# Nanobody variants against BdrN

Our target is BdrN, a bacterial protein. The site is a mostly helical surface with an adjoining loop, and it mixes acidic, polar and hydrophobic side chains.

The target sequence, possibly one domain of the protein: MADVSPSWKDWHCYRNPLRVYSPDFDILVSYFNEVYPIIDASDNTERDRFDVCFDNWIKKDYWIKIIHNIEVDLINSSKDEQEFLNTFITWIKEALQHTSVIVVEGNL

The starting nanobody: QVQLQESGGGLVQAGGSLRLSCAASGSEFPINIMGWYRQAPGKEREFVAAISREGTTRYRDSVKGRFTISRDNAKNTVYLQMNSLKPEDTAVYYCAAGIILGGDLSQYWGQGTQVTVSS

Predicted complex (target, then binder):
């Protein structure tokens, strides 16, 4: 009964969402899928892959892996991709100081 | 200023092995990423392998299973164990390092070491 997912309420109370548009979002989807399957924090069910059409409730431990996978690729990325990816992981690192789950909303 | 010194290159017959080393000196900050690139004559420089401080690795598909990257964080040194070498692995191998400060990536490169694989 007391198993309320605290991450979704902290997510909206904390600050404005980060918006990411294609083609930059397509880069991120590859990284998201690298950590799948995950246990989705909204309902504690296993999900086989990142879903571009629905909300994805990704816990901190998975985000740490995503960050490390991005970081190891930075030298091999173009300058524009480096700038975008650095901005993204900086935002994620800041958010993780305030929440243990970050939701990626997959509605375009 | 970060300086990178490669060693371990040379001439080897196909099927042989070499171990490359690269030591970084002069860094005021932890080195987030270390890796290896290569360039054959007349070709663009291409990614070979990279490793993070935490041990996350990436490999070019053509070297997976044959090459192993590792690092010693205390010595700021990265290694590339190259097994089952093929003539197409012939290139100058460059060490690379990346330091991430805030939103900026600073990149550093070594002078390169020649690897030649004879058939």
């Amino acid at each position: 009964m007391a198993d309320v997912s605290p991450s979704w309420k902290d997510w909206h109370c904390y600050r404005n969402p980060l918006r990411v548009y294609s083609p930059d979002f397509d880069i991120l989807v590859s990284y998201f899928n690298e950590v799948y399957p995950i246990i989705d924090a909204s309902d504690n069910t296993e999900r086989d892959r990142f879903d571009v059409c629905f909300d994805n409730w990704i816990k901190k431990d998975y985000w740490i892996k995503i960050i490390h996978n991005i970081e190891v690729d930075l030298i091999n990325s173009s300058k524009d991709e480096q700038e975008f990816l650095n901005t993204f992981i900086t935002w994620i690192k800041e958010a993780l100081q305030h929440t243990s789950v970050i939701v990626v909303e997959g509605n375009l | 200023q970060v300086q990178l010194q490669e060693s371990g290159g040379g001439l080897v017959q196909a099927g042989g092995s070499l171990r490359l080393s690269c030591a970084a000196s002069g860094s005021e900050f932890p080195i987030n990423i270390m890796g290896w690139y290569r360039q054959a004559p007349g070709k663009e420089r291409e990614f070979v392998a990279a490793i993070s401080r935490e041990g996350t690795t990436r490999y070019r598909d053509s070297v997976k299973g044959r090459f192993t990257i590792s690092r010693d964080n205390a010595k700021n040194t990265v290694y590339l164990q190259m097994n089952s070498l093929k003539p197409e692995d012939t290139a100058v191998y460059y060490c690379a390092a990346g330091i991430i400060l805030g939103g900026d990536l600073s990149q550093y490169w070594g002078q390169g070491t020649q690897v030649t694989v004879s058939s």

Structures and outcomes alike are computed rather than measured, so every statement about binding is a prediction from a modeled interface. Numbering is sequential along each chain, with no antibody scheme.

Each variant is built on the best design so far, the reference, and compared with it. Residues belong to the binder unless marked as the target's.

## 1. Position 58

We begin in CDR2 with tyrosine in place of Arg58, which is predicted to weaken binding. Arginine forms salt bridges with target Glu34 and Asp73, and a neutral ring cannot. Lost charge is the likely cause, though the variant has no reliable pose.

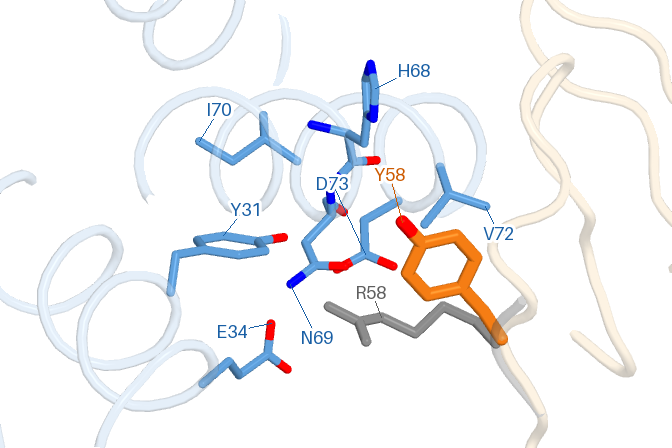
Tyrosine (orange) in place of Arg58 (gray), overlaid on the reference pose, with target residues including Glu34 and Asp73 in blue. Here and below, any dashes link polar atoms that lie close in one sampled model; the text counts only contacts that most of the models share.

## 2. Position 33

In CDR1, leucine in place of Ile33 is predicted to weaken binding. Isoleucine rests against target Glu71, Val72 and Ile75. Moving the branch away from the backbone may spoil that fit, but the new geometry is uncertain.

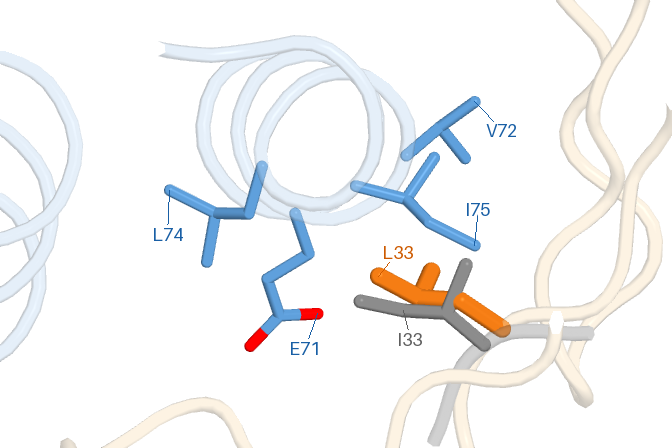
Leucine in place of Ile33, with target Glu71, Val72 and Ile75.

## 3. Position 52

With tyrosine in place of Ser52, predicted binding weakens. This small CDR2 serine touches target Val72. Tyrosine may be too bulky here, although the model cannot place the variant with confidence.

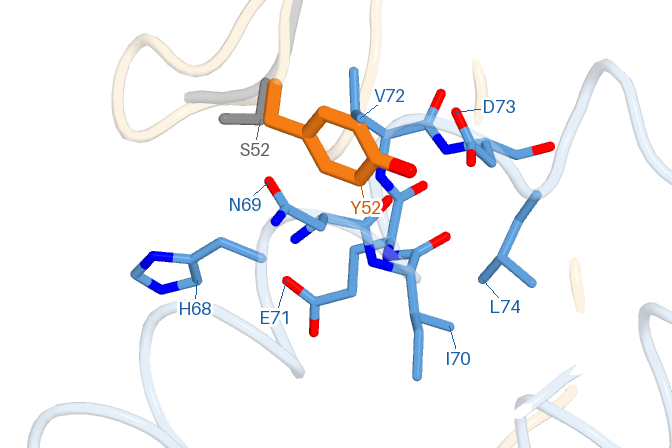
Tyrosine in place of Ser52, overlaid on the reference pose, with target His68, Glu71 and Val72.

## 4. Positions 33 and 96

Valine in place of both Ile33 and Ala96 is predicted to strengthen binding. Val33 keeps target Val72 and Ile75 but releases target Glu71, while Val96, in CDR3, only grazes target Ile75. Among other shifts, Ala50 meets that isoleucine and Gln107 gains a hydrogen bond to target Gln82. We cannot credit either valine alone, and both enter the reference.

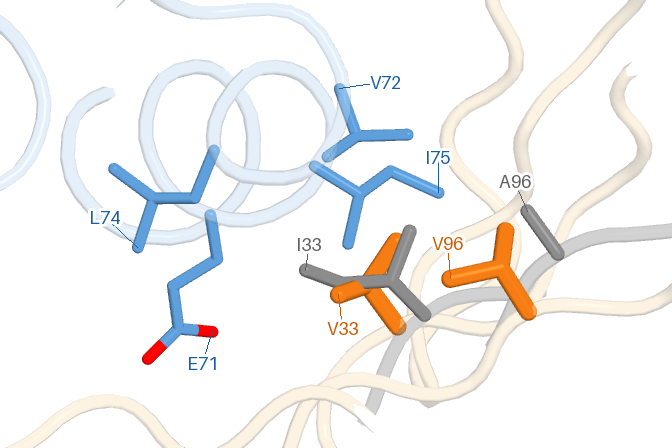
Valine in place of Ile33 and Ala96, with target Val72 and Ile75.

## 5. Position 98

Aspartate in place of Gly98 leaves predicted binding about the same. This CDR3 glycine hardly reaches target Ile75, whereas aspartate lies against it and hydrogen-bonds to its backbone. Gln107 loses its contacts, however, perhaps canceling the gain. Glycine stays.

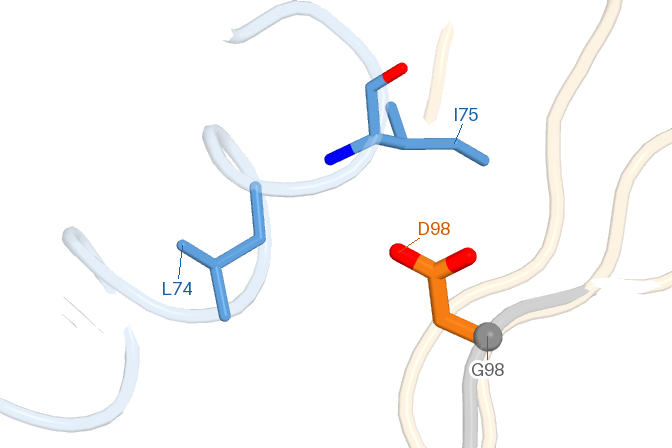
Aspartate in place of Gly98, with target Leu74 and Ile75.

## 6. Positions 54 and 57

Leucine in place of Glu54, with isoleucine in place of Thr57, is predicted to weaken binding. Leu54 keeps the contact with target His68 and removes a negative charge near target Glu71, while Ile57 loses a faint touch on target Val72. Elsewhere, Gly102 loses its backbone hydrogen bond to target Thr90. These contacts offer no clear explanation.

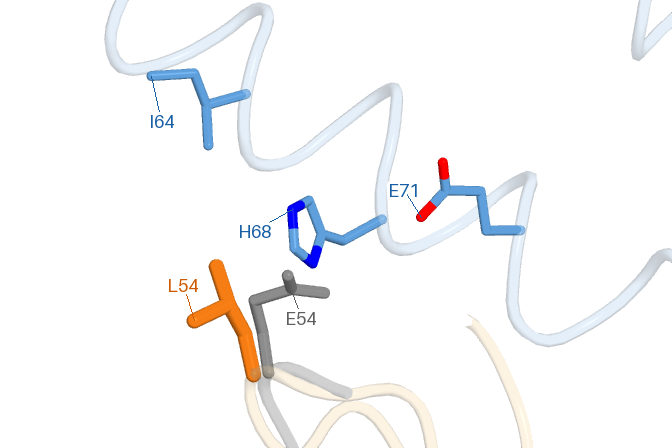
Leucine in place of Glu54, with target His68 and Glu71.

## 7. Positions 35 and 96

Tyrosine in place of Gly35 and isoleucine in place of Val96 are together predicted to weaken binding sharply. Both original residues just brush target Ile75. Added bulk may crowd it, but we have no dependable pose and cannot separate the replacements.

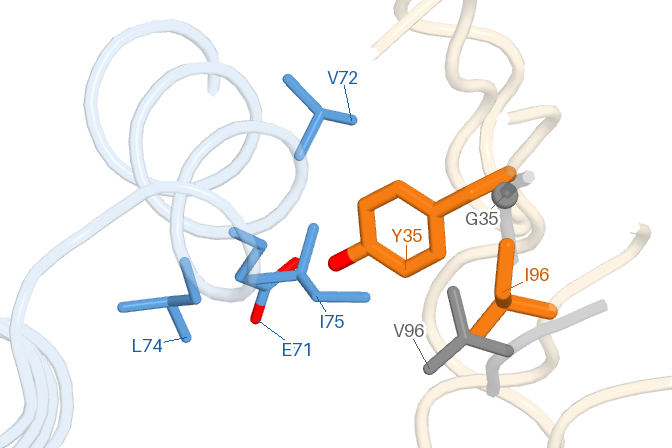
Tyrosine in place of Gly35 and isoleucine in place of Val96, with target Leu74 and Ile75.

## 8. Position 58

Glutamate in place of Arg58 is predicted to weaken binding greatly. No trustworthy pose emerges, but reversing the charge presumably turns attraction to target Glu34 and Asp73 into repulsion.

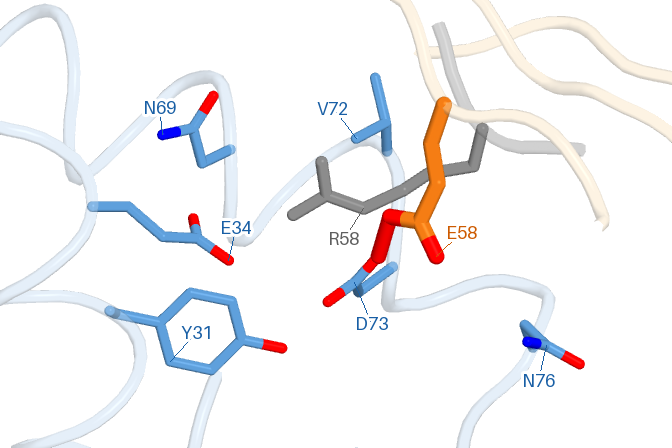
Glutamate in place of Arg58, with target Glu34 and Asp73.

## 9. Positions 52 and 98

With isoleucine in place of Ser52 and tryptophan in place of Gly98, predicted binding is essentially unchanged. Ile52 adds contacts with target His68 and Glu71, and Trp98 covers target Leu74, Ile75 and Gln82. Val33, Ala50 and Ile100 lose contacts, which may offset this. Neither replacement is kept.

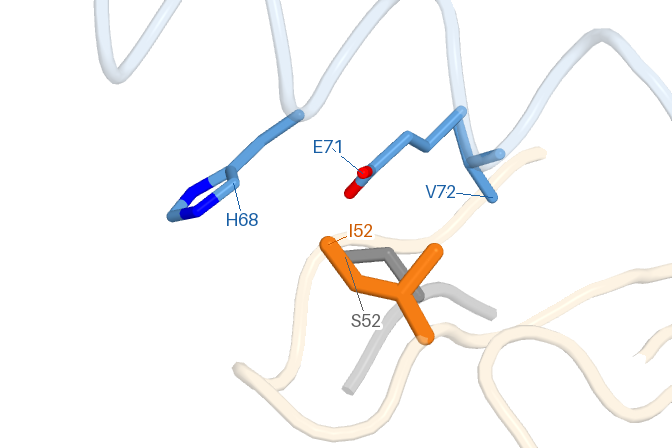
Isoleucine in place of Ser52, with target His68, Glu71 and Val72.

## 10. Position 107

Asparagine in place of Gln107 brings a large predicted weakening. This CDR3 glutamine touches target Ile75 and hydrogen-bonds to target Gln82. The shorter amide may fall short of them, though its placement is unresolved.

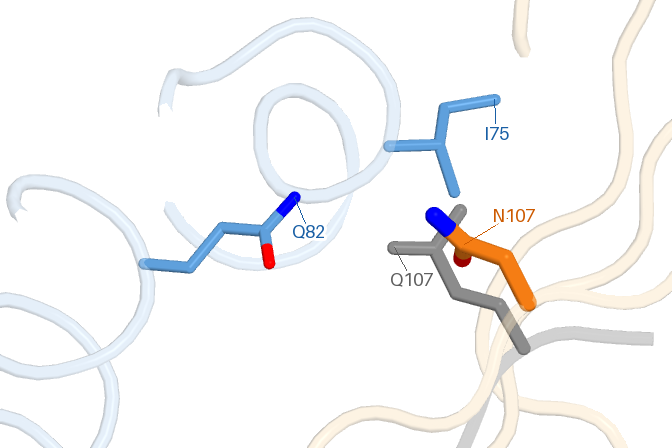
Asparagine in place of Gln107, with target Ile75 and Gln82.

## 11. Position 57

Isoleucine in place of Thr57, now alone, makes little difference to predicted binding and is not retained. The light touch on target Val72 and Gly102's bond to target Thr90 disappear again. That points to Leu54 as the likely liability in variant 6.

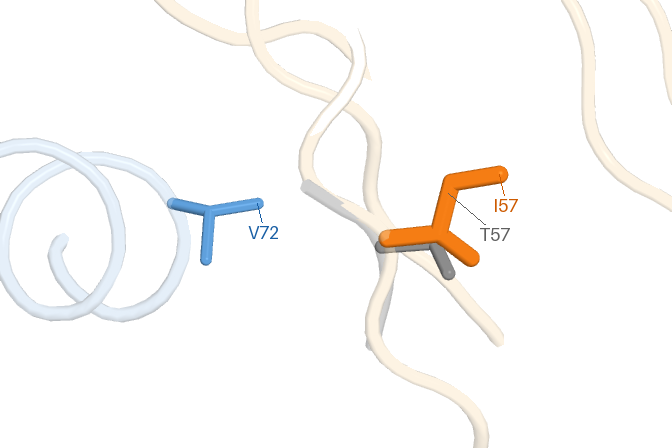
Isoleucine in place of Thr57, with target Val72.

## 12. Position 100

In CDR3, histidine in place of Ile100 is predicted to weaken binding. Isoleucine sits against target Glu71 and Leu74; histidine instead hydrogen-bonds to target Asn86 and Thr90 and touches target Ile89. The new polar bonds apparently do not repay the lost hydrophobic packing.

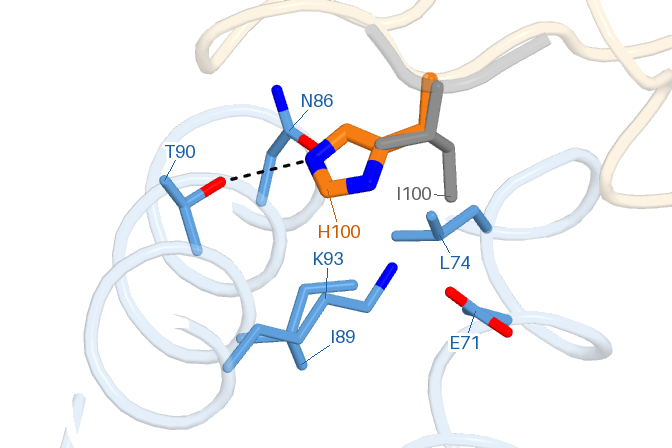
Histidine in place of Ile100, with target Glu71, Leu74, Asn86 and Thr90.

## 13. Position 105

Proline in place of Leu105 is predicted to weaken binding severely. Leucine leans on target Leu74 and Gln82. Proline has less reach and may distort CDR3, but there is no reliable pose to check.

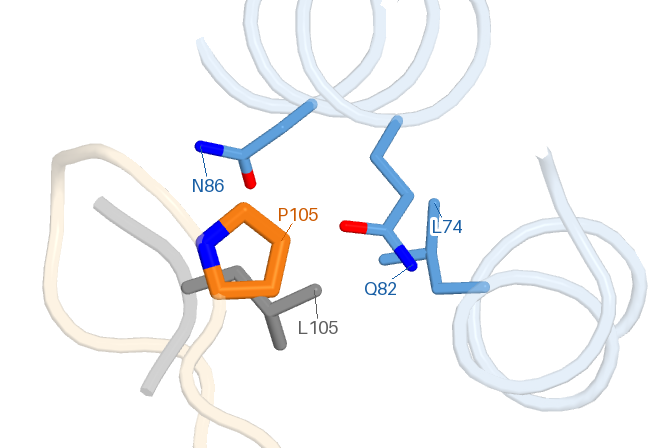
Proline in place of Leu105, with target Leu74 and Gln82.

## 14. Position 52

Histidine in place of Ser52 is predicted to strengthen binding greatly. Where serine touches only target Val72, histidine also meets target His68 and Glu71, hydrogen-bonding to the latter. Glu54 also no longer sits close to that like charge. A compact polar ring seems to suit this spot, and His52 joins the reference.

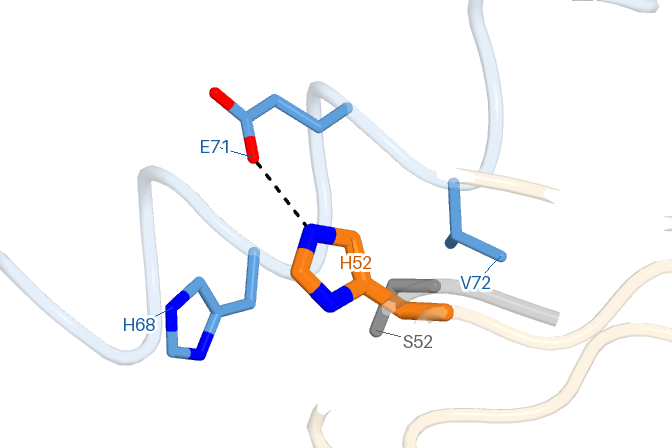
Histidine in place of Ser52, with target His68, Glu71 and Val72.

## 15. Position 50

With tyrosine in place of Ala50, predicted binding weakens sharply. Alanine touches target Ile75; tyrosine keeps that contact and adds target Asn76, with further gains elsewhere. The contacts do not explain the outcome, though the ring may strain the fit.

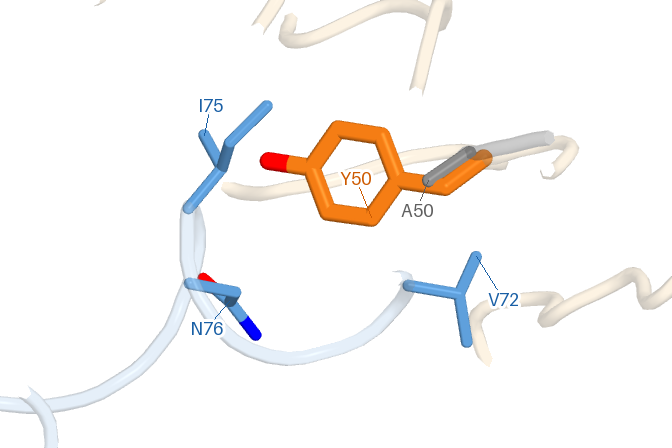
Tyrosine in place of Ala50, with target Ile75 and Asn76.

## 16. Position 98

Leucine in place of Gly98 is predicted to strengthen binding. Glycine scarcely meets target Ile75, while leucine settles against both it and target Leu74. A medium-sized hydrophobic side chain plausibly matches this pair better than charged aspartate or bulky tryptophan. Leu98 is carried forward.

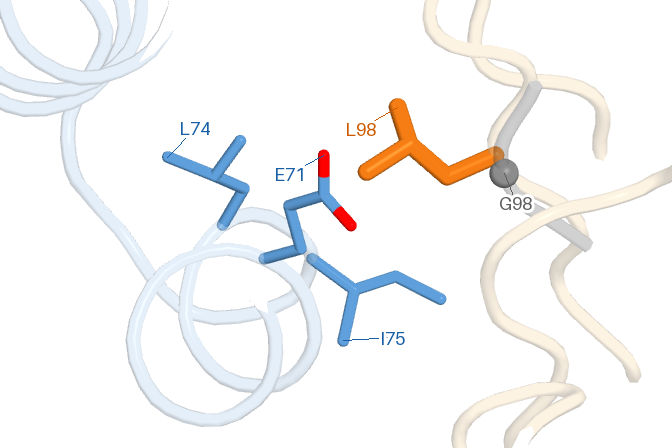
Leucine in place of Gly98, with target Leu74 and Ile75.

## 17. Position 52

Tyrosine in place of His52 is predicted to weaken binding greatly. It keeps the same partners, even the hydrogen bond to target Glu71, while Leu105 loses target Leu74. That hardly explains so large a change; the longer ring may simply fit less well.

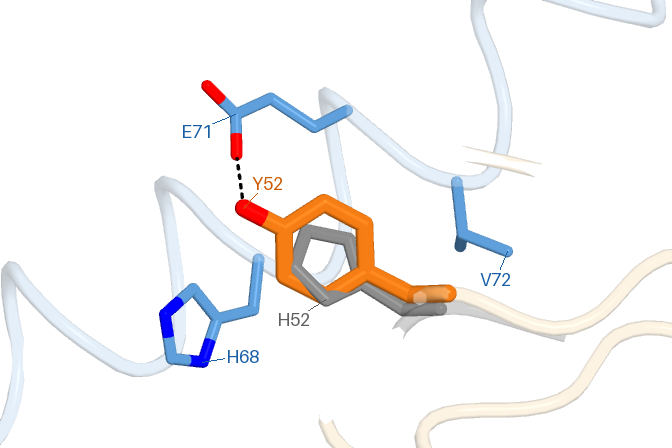
Tyrosine in place of His52, with target His68, Glu71 and Val72.

## 18. Positions 58 and 98

Histidine in place of Arg58, with isoleucine in place of Leu98, gives much weaker predicted binding. His58 hydrogen-bonds to target Asp73, but the salt bridges are gone. Ile98 keeps leucine's partners, so suspicion falls on position 58, although neither replacement is tested alone.

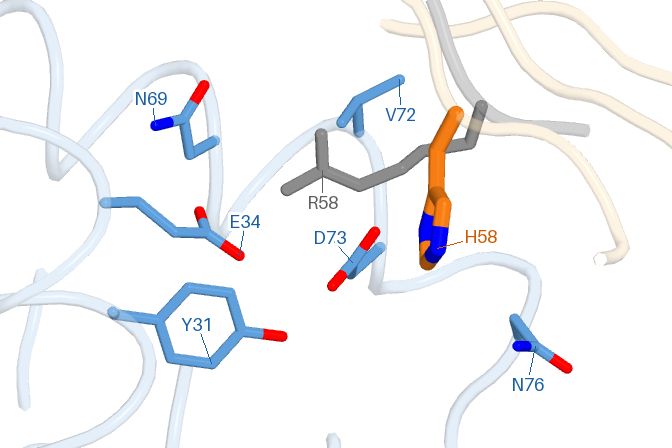
Histidine in place of Arg58, with target Glu34 and Asp73.

## 19. Positions 52 and 105

Threonine in place of His52 and tyrosine in place of Leu105 are predicted to weaken binding steeply. Thr52 loses target His68 and the hydrogen bond to target Glu71, which again lies near Glu54. Tyr105 loses target Leu74. Either replacement could be responsible.

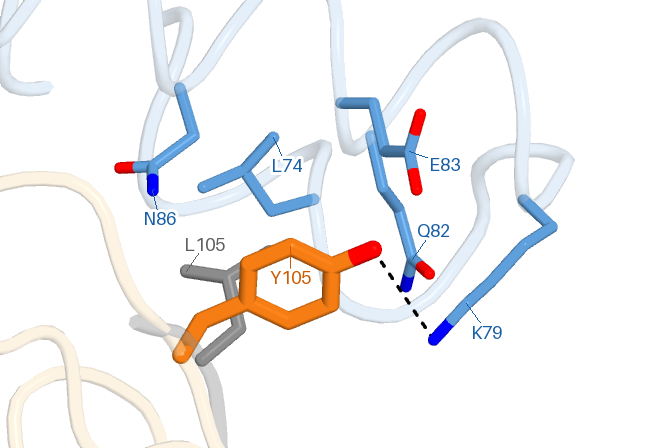
Tyrosine in place of Leu105, with target Leu74, Gln82 and Asn86.

## What this target wants

The best design combines Val33, His52, Val96 and Leu98, and is predicted to bind far more strongly than the start.

Its sequence: QVQLQESGGGLVQAGGSLRLSCAASGSEFPINVMGWYRQAPGKEREFVAAIHREGTTRYRDSVKGRFTISRDNAKNTVYLQMNSLKPEDTAVYYCVALIILGGDLSQYWGQGTQVTVSS

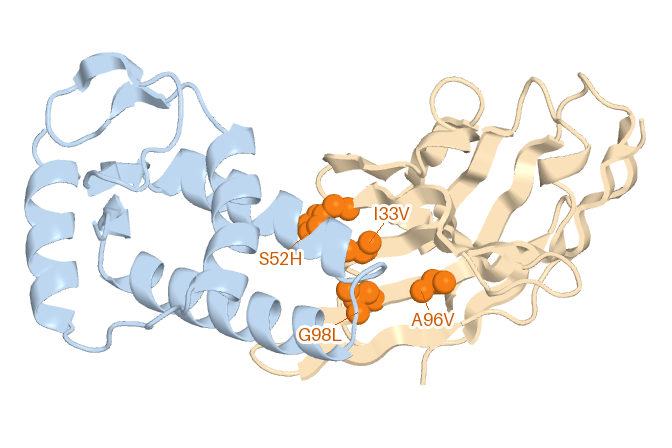
The final complex, with the target pale blue, the binder pale orange and side chains that differ from the start as orange spheres.

Facing the target's acidic residues, the predictions favor arginine at 58, bridging target Glu34 and Asp73, and histidine at 52, hydrogen-bonding to target Glu71.

Along the target's stretch from Glu71 to Ile75, they favor moderate aliphatic side chains: Val33 and Val96 as a pair, Leu98, Ile100 and Leu105. Hydrogen bonds surround this packing, from Gln107 to target Gln82, framework Tyr37 to target Ile75 and Asn76, and the Gly102 and Gly103 backbones to target Asn86.

They disfavor losing the positive charge at 58, tyrosine at 50 or 52, leucine at 33, histidine at 100, proline at 105 and a shorter amide at 107. Extra contacts alone are a poor guide: the predictions favor side chains whose charge, size and shape match the surface they face.